Nanobody substitutions against a bacterial DUF4242 domain-containing protein

Target, a bacterial DUF4242 domain-containing protein: MPRYLIERTFPDGLNLPMNDIGATALGGIIMRNAEKGVTWVQSFVSPDKSKSFCIYDSPSPEAIRSTAQKNSLPVDKITEVRVLDPYFYR

Starting nanobody, numbered sequentially along the chain: QVQLQESGGGLVQPGGSLRLSCAASGSTSSILIMGWYRQVPGKERELVATIATSGTEIFADSARGRFTISRGNAKNTVYLQMNNLKPEDTAVYYCWSFVLRGGFIETWGQGTQVTVSS

Predicted starting complex, target first:
């Protein structure tokens, strides 16, 4: 499965609460992604919460854009990437 | 762009039951979670119960075992069934939704009064 880096900008900040409400909201996003074979791997969020850098496994960039539209999530850029993990060198 | 309309509030004796309803309109496909908060004058709003589009339910400790939450046929309506009501349950009950539109947004109804007294 190809892996992608998705860059997103949130002008008003990513306001995802760190509680059961936030976890439940993410569950809904995960379900909508799965309808198109898109799997969330990991996300990194800037300290001011204005940007996110999300790693997804997806059959295509088009599937990522489709699920982002369904989830009303912004997409600035999609870049196909490969894993380089320091653990592979231990 | 999500609007919420509550109904079903009123006066009930201790031990009684009420069923609250909330209908969502507008951009309802963006709703991730719907539910109910309540507010006693002079206190902050507190969660009562929520239900996500996945079916996941969250209850406050004070509601667990006495209240149930469910969705209607069209997914845009939620119901709060409140049983064995106590005077401590007297509050304004607000329908609430958690929406994803370019970020995470809370949307509130105007509230419905529930009064439990003898």
């Amino acid at each position: 499965m190809p892996r992608y880096l998705i860059e997103r900008t949130f002008p008003d900040g990513l306001n995802l609460p760190m509680n059961d409400i936030g976890a439940t909201a993410l569950g809904g996003i995960i379900m909508r992604n799965a309808e198109k074979g898109v799997t969330w791997v990991q996300s990194f969020v800037s300290p001011d919460k204005s940007k996110s850098f999300c790693i997804y496994d997806s059959p295509s960039p088009e599937a990522i854009r489709s699920t982002a539209q369904k989830n009303s999530l912004p997409v600035d850029k999609i870049t196909e990437v490969r894993v380089l993990d320091p653990y592979f060198y231990r | 762009q999500v609007q919420l309309q509550e109904s079903g509030g009123g006066l009930v004796q201790p031990g009684g039951s009420l069923r609250l309803s909330c209908a969502a309109s507008g951009s309802t496909s963006s709703i991730l979670i719907m539910g109910w908060y309540r507010q006693v004058p002079g206190k902050e709003r507190e969660l009562v119960a929520t239900i996500a589009t996945s079916g996941t339910e969250i209850f406050a400790d004070s509601a667990r075992g006495r209240f149930t939450i469910s969705r209607g046929n069209a997914k845009n309506t939620v119901y709060l069934q409140m049983n064995n009501l106590k005077p401590e349950d007297t509050a304004v009950y607000y329908c609430w939704s958690f929406v994803l539109r370019g970020g995470f947004i809370e949307t509130w109804g105007q509230g419905t009064q529930v009064t439990v007294s003898s």

All structures and outcomes here were computed, and none was tested experimentally.

1. With G to F at position 102 and G to N at position 103, the nanobody was predicted to grip the target far better than the starting design. In CDR3, F102 kept the backbone hydrogen bond to target S72 and added packing against it. N103 packed on target F10, which glycine had only grazed, and hydrogen-bonded to the backbone of G13 and N15. An amide suits exposed loop backbone, although either substitution could have driven the gain. This variant became the reference, the best design so far.

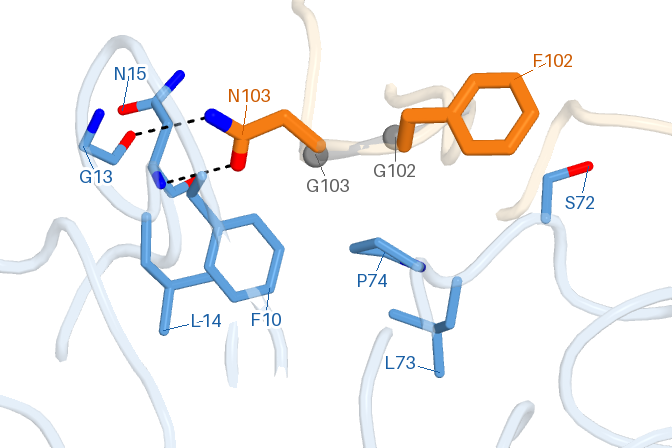
G to F at 102 and G to N at 103 near target F10, G13, N15 and S72, with old side chains gray, new ones orange and target residues blue. Throughout, dashed lines are the polar contacts of just the one model drawn; the description keeps to bonds found in a majority of the models.

2. When I to A at position 31, L to F at 32, I to L at 58 and F to K at 104 were introduced, the predicted complex was far weaker. No reliable pose emerged. Binder F104 had lain against target L14, N15, L16 and I29, a largely nonpolar patch that probably suited lysine poorly, but the other substitutions may have contributed.

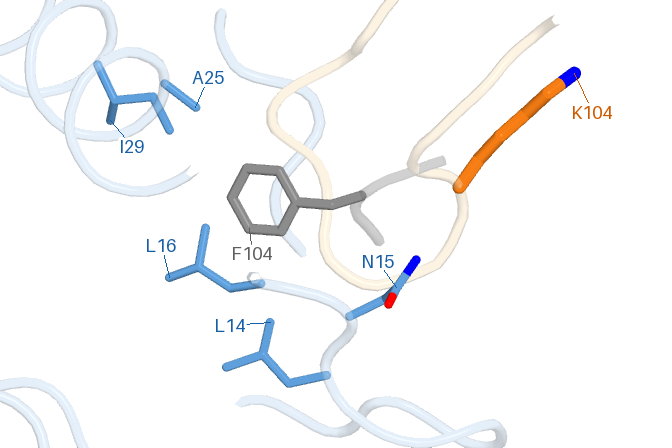
F to K at 104, overlaid on the earlier pose, near target L14, L16 and I29.

3. The variant with R to L at position 101 was predicted to bind better and became the reference. Both side chains only brushed target S72, so the contacts did not explain the gain.

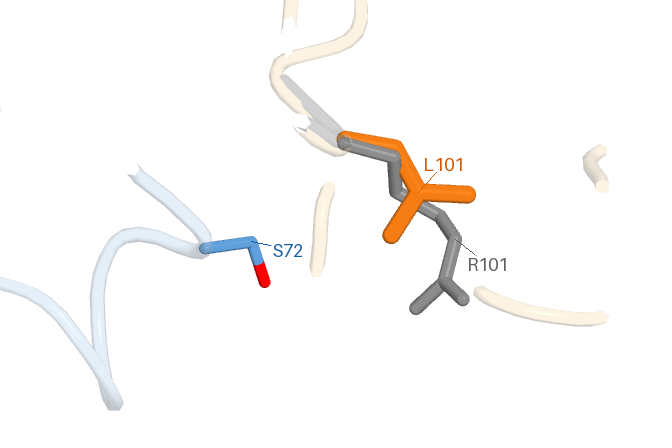
R to L at 101 beside target S72.

4. Predicted binding after I to K at position 31, W to L at 96, F to R at 98 and F to E at 102 was far worse than that of the reference. The model could not place this variant with confidence. Binder W96 and F98 had both covered target I21, with F98 also reaching P17 and A25. Shrinking one and charging the other plausibly spoiled that hydrophobic contact.

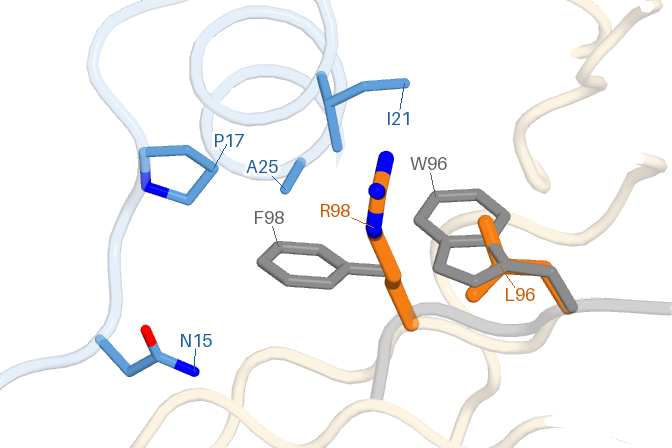
F to R at 98 and W to L at 96, overlaid on the earlier pose, near target P17, I21 and A25.

5. Combining T to V at position 56, I to S at 58, W to F at 96 and L to Y at 100 sharply reduced predicted affinity. The pose was unresolved. The original residues had packed on target T24, D20, I21 and the I29/N71/L73 cluster, respectively, so the damage could have arisen at several places.

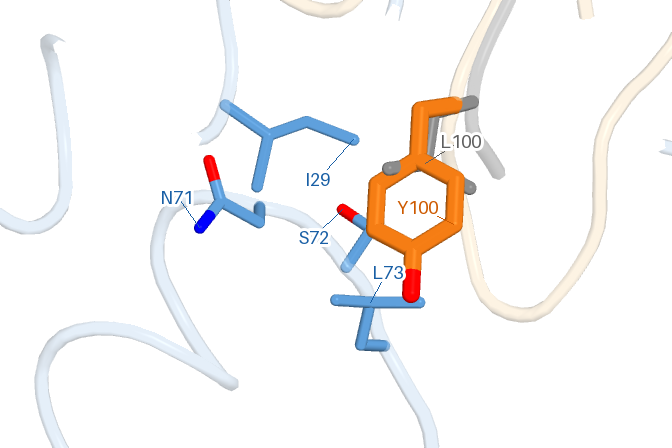
L to Y at 100, overlaid on the earlier pose, near target I29, N71 and L73.

6. The variant with S to Y at position 30, S to V at 54, T to H at 56 and L to Q at 101 was expected to bind less avidly than the reference. Binder Y30 gained packing on target S72 and V54 on M31, while H56 stayed on T24 and Q101 remained peripheral. However, binder F102 lost its packing on S72, so the new contacts may have come at the expense of an existing one.

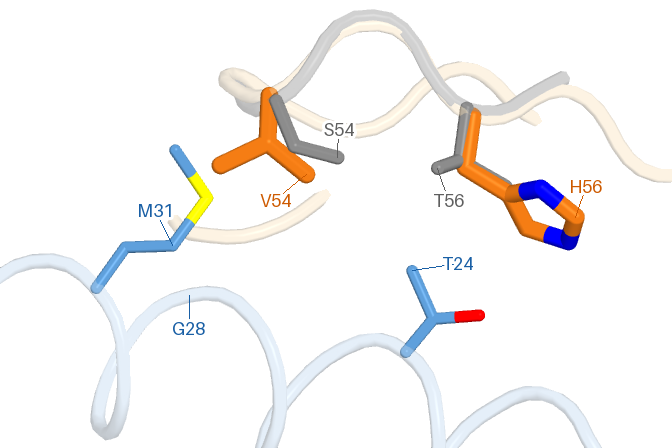
T to H at 56 and S to V at 54 near target T24, G28 and M31.

7. With S to V at position 30, L to T at 101, N to E at 103 and F to L at 104, the modelled grip was far worse. No dependable pose was found. Glutamate cannot donate side-chain hydrogen bonds to the target backbone as binder N103 could, and leucine offers less surface than F104. Either might have mattered.

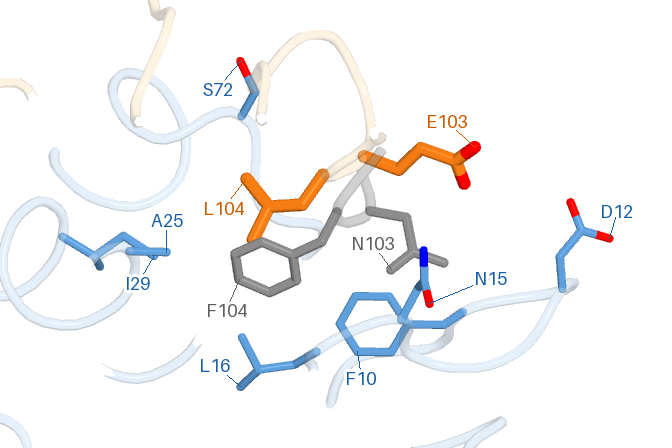
F to L at 104 and N to E at 103, overlaid on the earlier pose, near target F10, N15 and L16.

8. When Y alone replaced F at position 104, the predicted complex was far weaker. Its geometry was uncertain. The only addition was a hydroxyl, which suggested that the site around target L14, L16 and I29 accommodated a polar ring tip poorly.

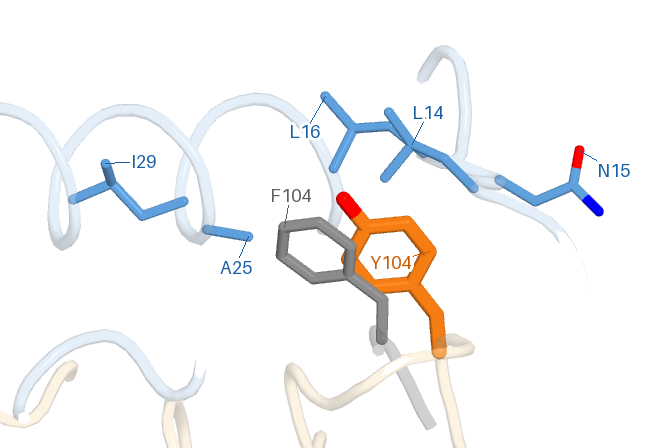
F to Y at 104 near target L14, L16 and I29.

9. The variant with S to T at position 29, F to I at 98, L to F at 100 and F to W at 104 bound far worse in the prediction. It had no trustworthy pose. Binder L100 and F104 had shared target I29, so enlarging both may have crowded it, while position 98 also gave up its ring.

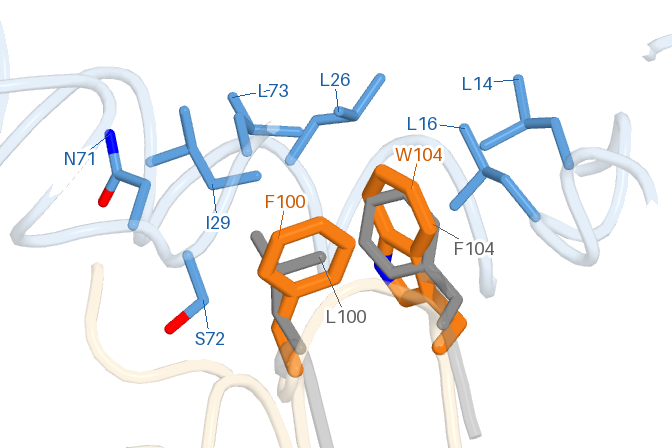
F to W at 104 and L to F at 100 near target L16, I29 and L73.

10. Computed binding after T to L at position 53, S to T at 54, T to V at 56 and E to L at 57 was better than that of the reference. In CDR2, position 53 went from no stable contact to packing on target G28, M31 and R32. Binder T54 settled against G27 and M31, which serine had barely reached. V56 stayed on target T24, and position 57 remained uninvolved. Glycines leave a helix face open to nonpolar side chains, which probably helped. All four substitutions were carried forward.

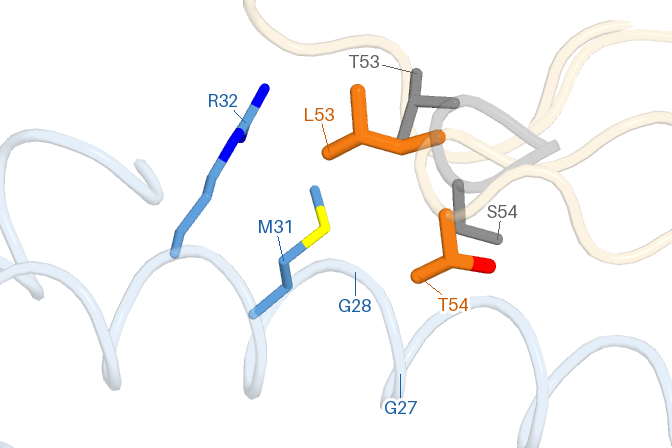
T to L at 53 and S to T at 54 near target G27, G28, M31 and R32.

11. Together, L to I at position 32, T to S at 54, F to M at 98 and F to W at 104 lowered predicted affinity. Binder W104 additionally reached target F10 and L73, and F102 gained L73 and P74. But I32 lost target I29, S54 lost G27 and M31, M98 lost A25, and L53 slipped off G28. Extra loop contacts apparently did not repay the looser hold on the helix.

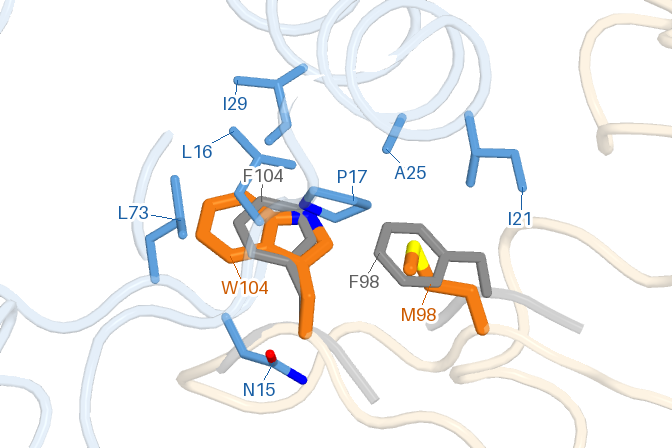
F to W at 104 and F to M at 98 near target L16, I21, A25 and L73.

12. The variant carrying W to V at position 96 and F to R at 102 was expected to bind far less avidly. Binder V96 no longer reached target I21, and R102 kept the backbone bond to S72 without the packing. The unchanged F98 also lost target P17 and A25, hinting that W96 had supported it.

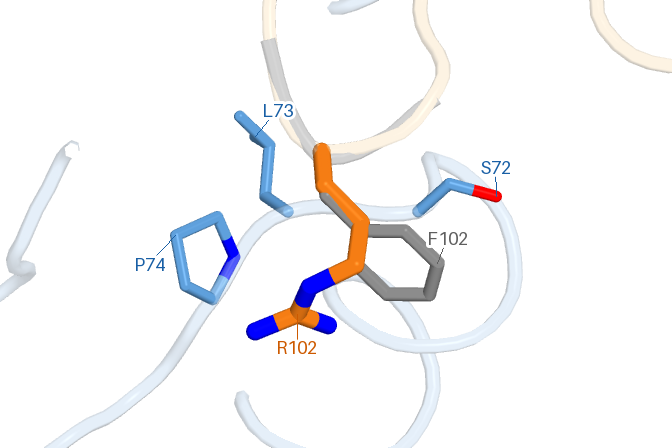
F to R at 102 near target S72, L73 and P74.

13. With L to V at position 32 and F to V at 104, the nanobody was predicted to hold the target far worse. No convincing pose remained. Both original residues had touched target I29, and valine, though hydrophobic, was probably too short to replace them.

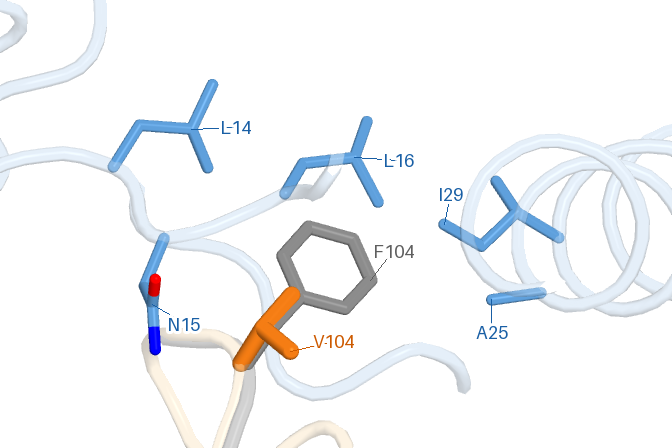
F to V at 104 near target L14, L16 and I29.

14. When L to V at position 100 and F to Y at 104 were introduced, the modelled complex was far weaker. Binder V100 kept target L73 but lost I29 and N71. Y104 retained the L14 to L16 stretch and its backbone bond to N15, but traded I29 for L73. Binder F102 also stopped packing on S72. Uncovering target I29 was a plausible cause.

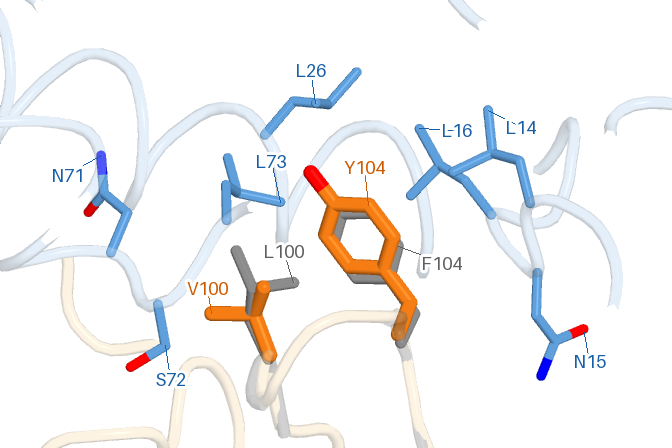
F to Y at 104 and L to V at 100 near target L14, L16, N71 and L73.

15. For the variant with S to R at position 30 and F to M at 98, the prediction was weaker binding. Binder R30 gained a hydrogen bond to target S72, and I58 picked up I21. M98 kept target P17 and I21 but again missed A25, suggesting that a flexible chain covered this surface less well than a ring.

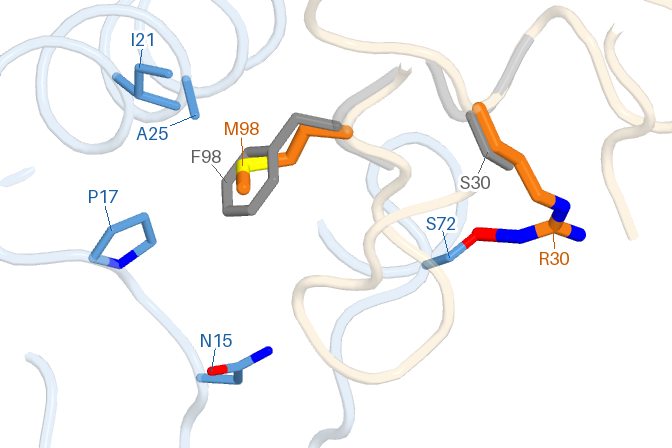
F to M at 98 and S to R at 30 near target P17, I21, A25 and S72.

16. Predicted binding after S to D at position 29, F to L at 98, F to G at 102 and N to T at 103 fell far below that of the reference. Binder D29, G102 and T103 preserved their predecessors' hydrogen bonds to target R32, S72 and G13/N15, respectively. However, L98 lost target I21 and A25, G102 lost packing on S72, and F104 lost its backbone bond to N15. Reduced packing probably contributed.

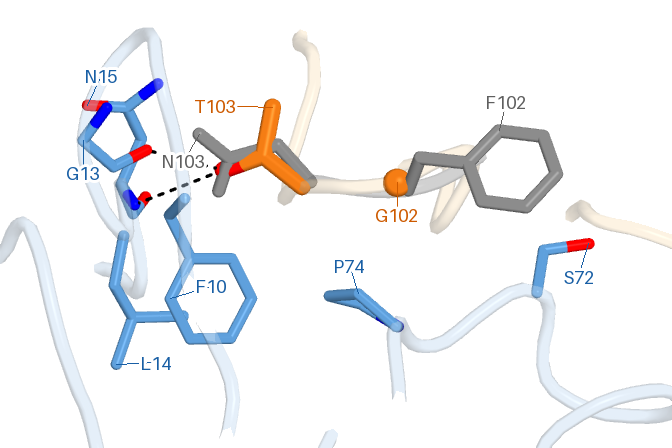
N to T at 103 and F to G at 102 near target G13, N15 and S72.

17. The combination of L to I at position 53, G to D at 55, V to I at 99 and I to Y at 105 enhanced predicted affinity and became the reference. Binder I53 packed on target G28, M31 and R32 just as leucine had, and the other positions made no lasting contact before or after. The contacts left this gain unexplained.

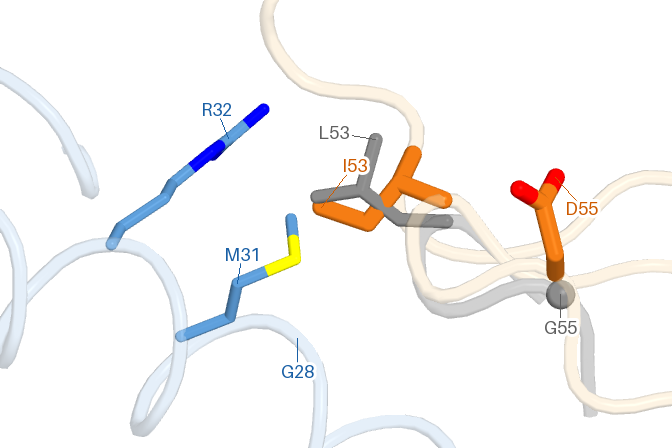
L to I at 53 and G to D at 55 near target G28, M31 and R32.

18. The variant with F to S at position 104 was expected to bind far less avidly. Serine kept none of the ring's contacts. Binder L100 also lost target I29 and N71, and F102 lost its backbone bond to S72, while CDR1 gained contacts with G28, R32 and S72. This rearrangement suggested that F104 had anchored CDR3.

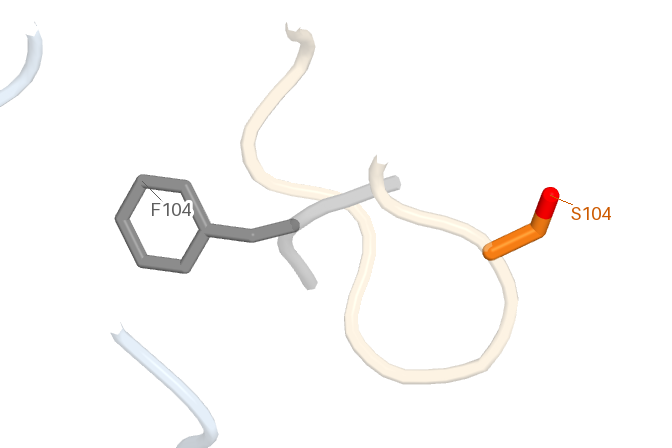
F to S at 104, with the old binder overlaid on the new pose and no target residue near enough to draw.

19. With I to N at position 58 and F to W at 104, the predicted grip was worse. Binder N58 gave up the packing on target D20. W104 kept the L14 to L16 stretch and the backbone bond, and gained F10 and L73, but lost I29. Either loss could have been responsible.

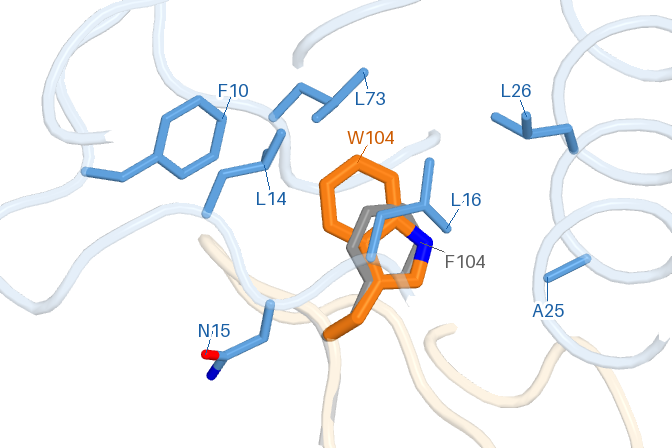
F to W at 104 near target F10, L14, L16 and L73.

The best design was variant 17, which included the substitutions of variants 1, 3 and 10. It had a confidently modelled interface and far better predicted binding than the start.

Final sequence: QVQLQESGGGLVQPGGSLRLSCAASGSTSSILIMGWYRQVPGKERELVATIAITDVLIFADSARGRFTISRGNAKNTVYLQMNNLKPEDTAVYYCWSFILLFNFYETWGQGTQVTVSS

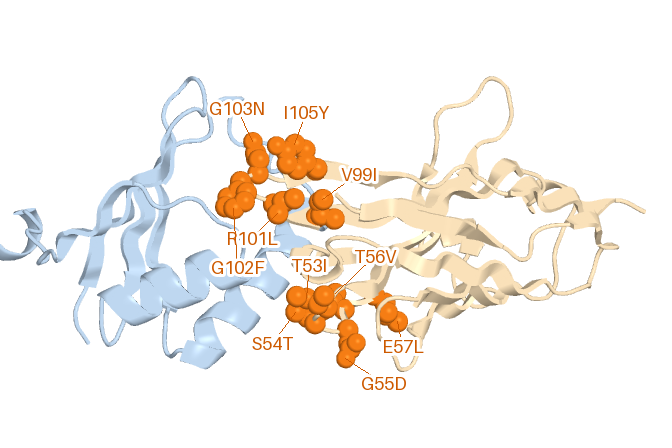
The final complex, with the target pale blue, the binder pale orange and side chains differing from the start as orange spheres.

Overall, the predictions favored nonpolar coverage of the target's D20 to R32 helix and adjoining loops. The clearest requirement was binder F104 against target L14, N15, L16 and I29: tyrosine and serine each did badly alone, and no variant with another replacement improved. Grouped substitutions also pointed to keeping binder W96 and F98 over target I21, L100 against I29, N71 and L73, F102 on S72, and N103 bonding to the G13 and N15 backbone.

Along the helix, the favored design placed aliphatic binder residues L32 and I33 on target A25, V56 on T24, I58 on D20 and I53 on G28, M31 and R32, with T54 beside M31. Leucine was preferred to arginine at the peripheral binder position 101. The predictions argued against shrinking or charging the central hydrophobic residues, enlarging positions 100 and 104, or adding contacts at the cost of those with target A25 and I29.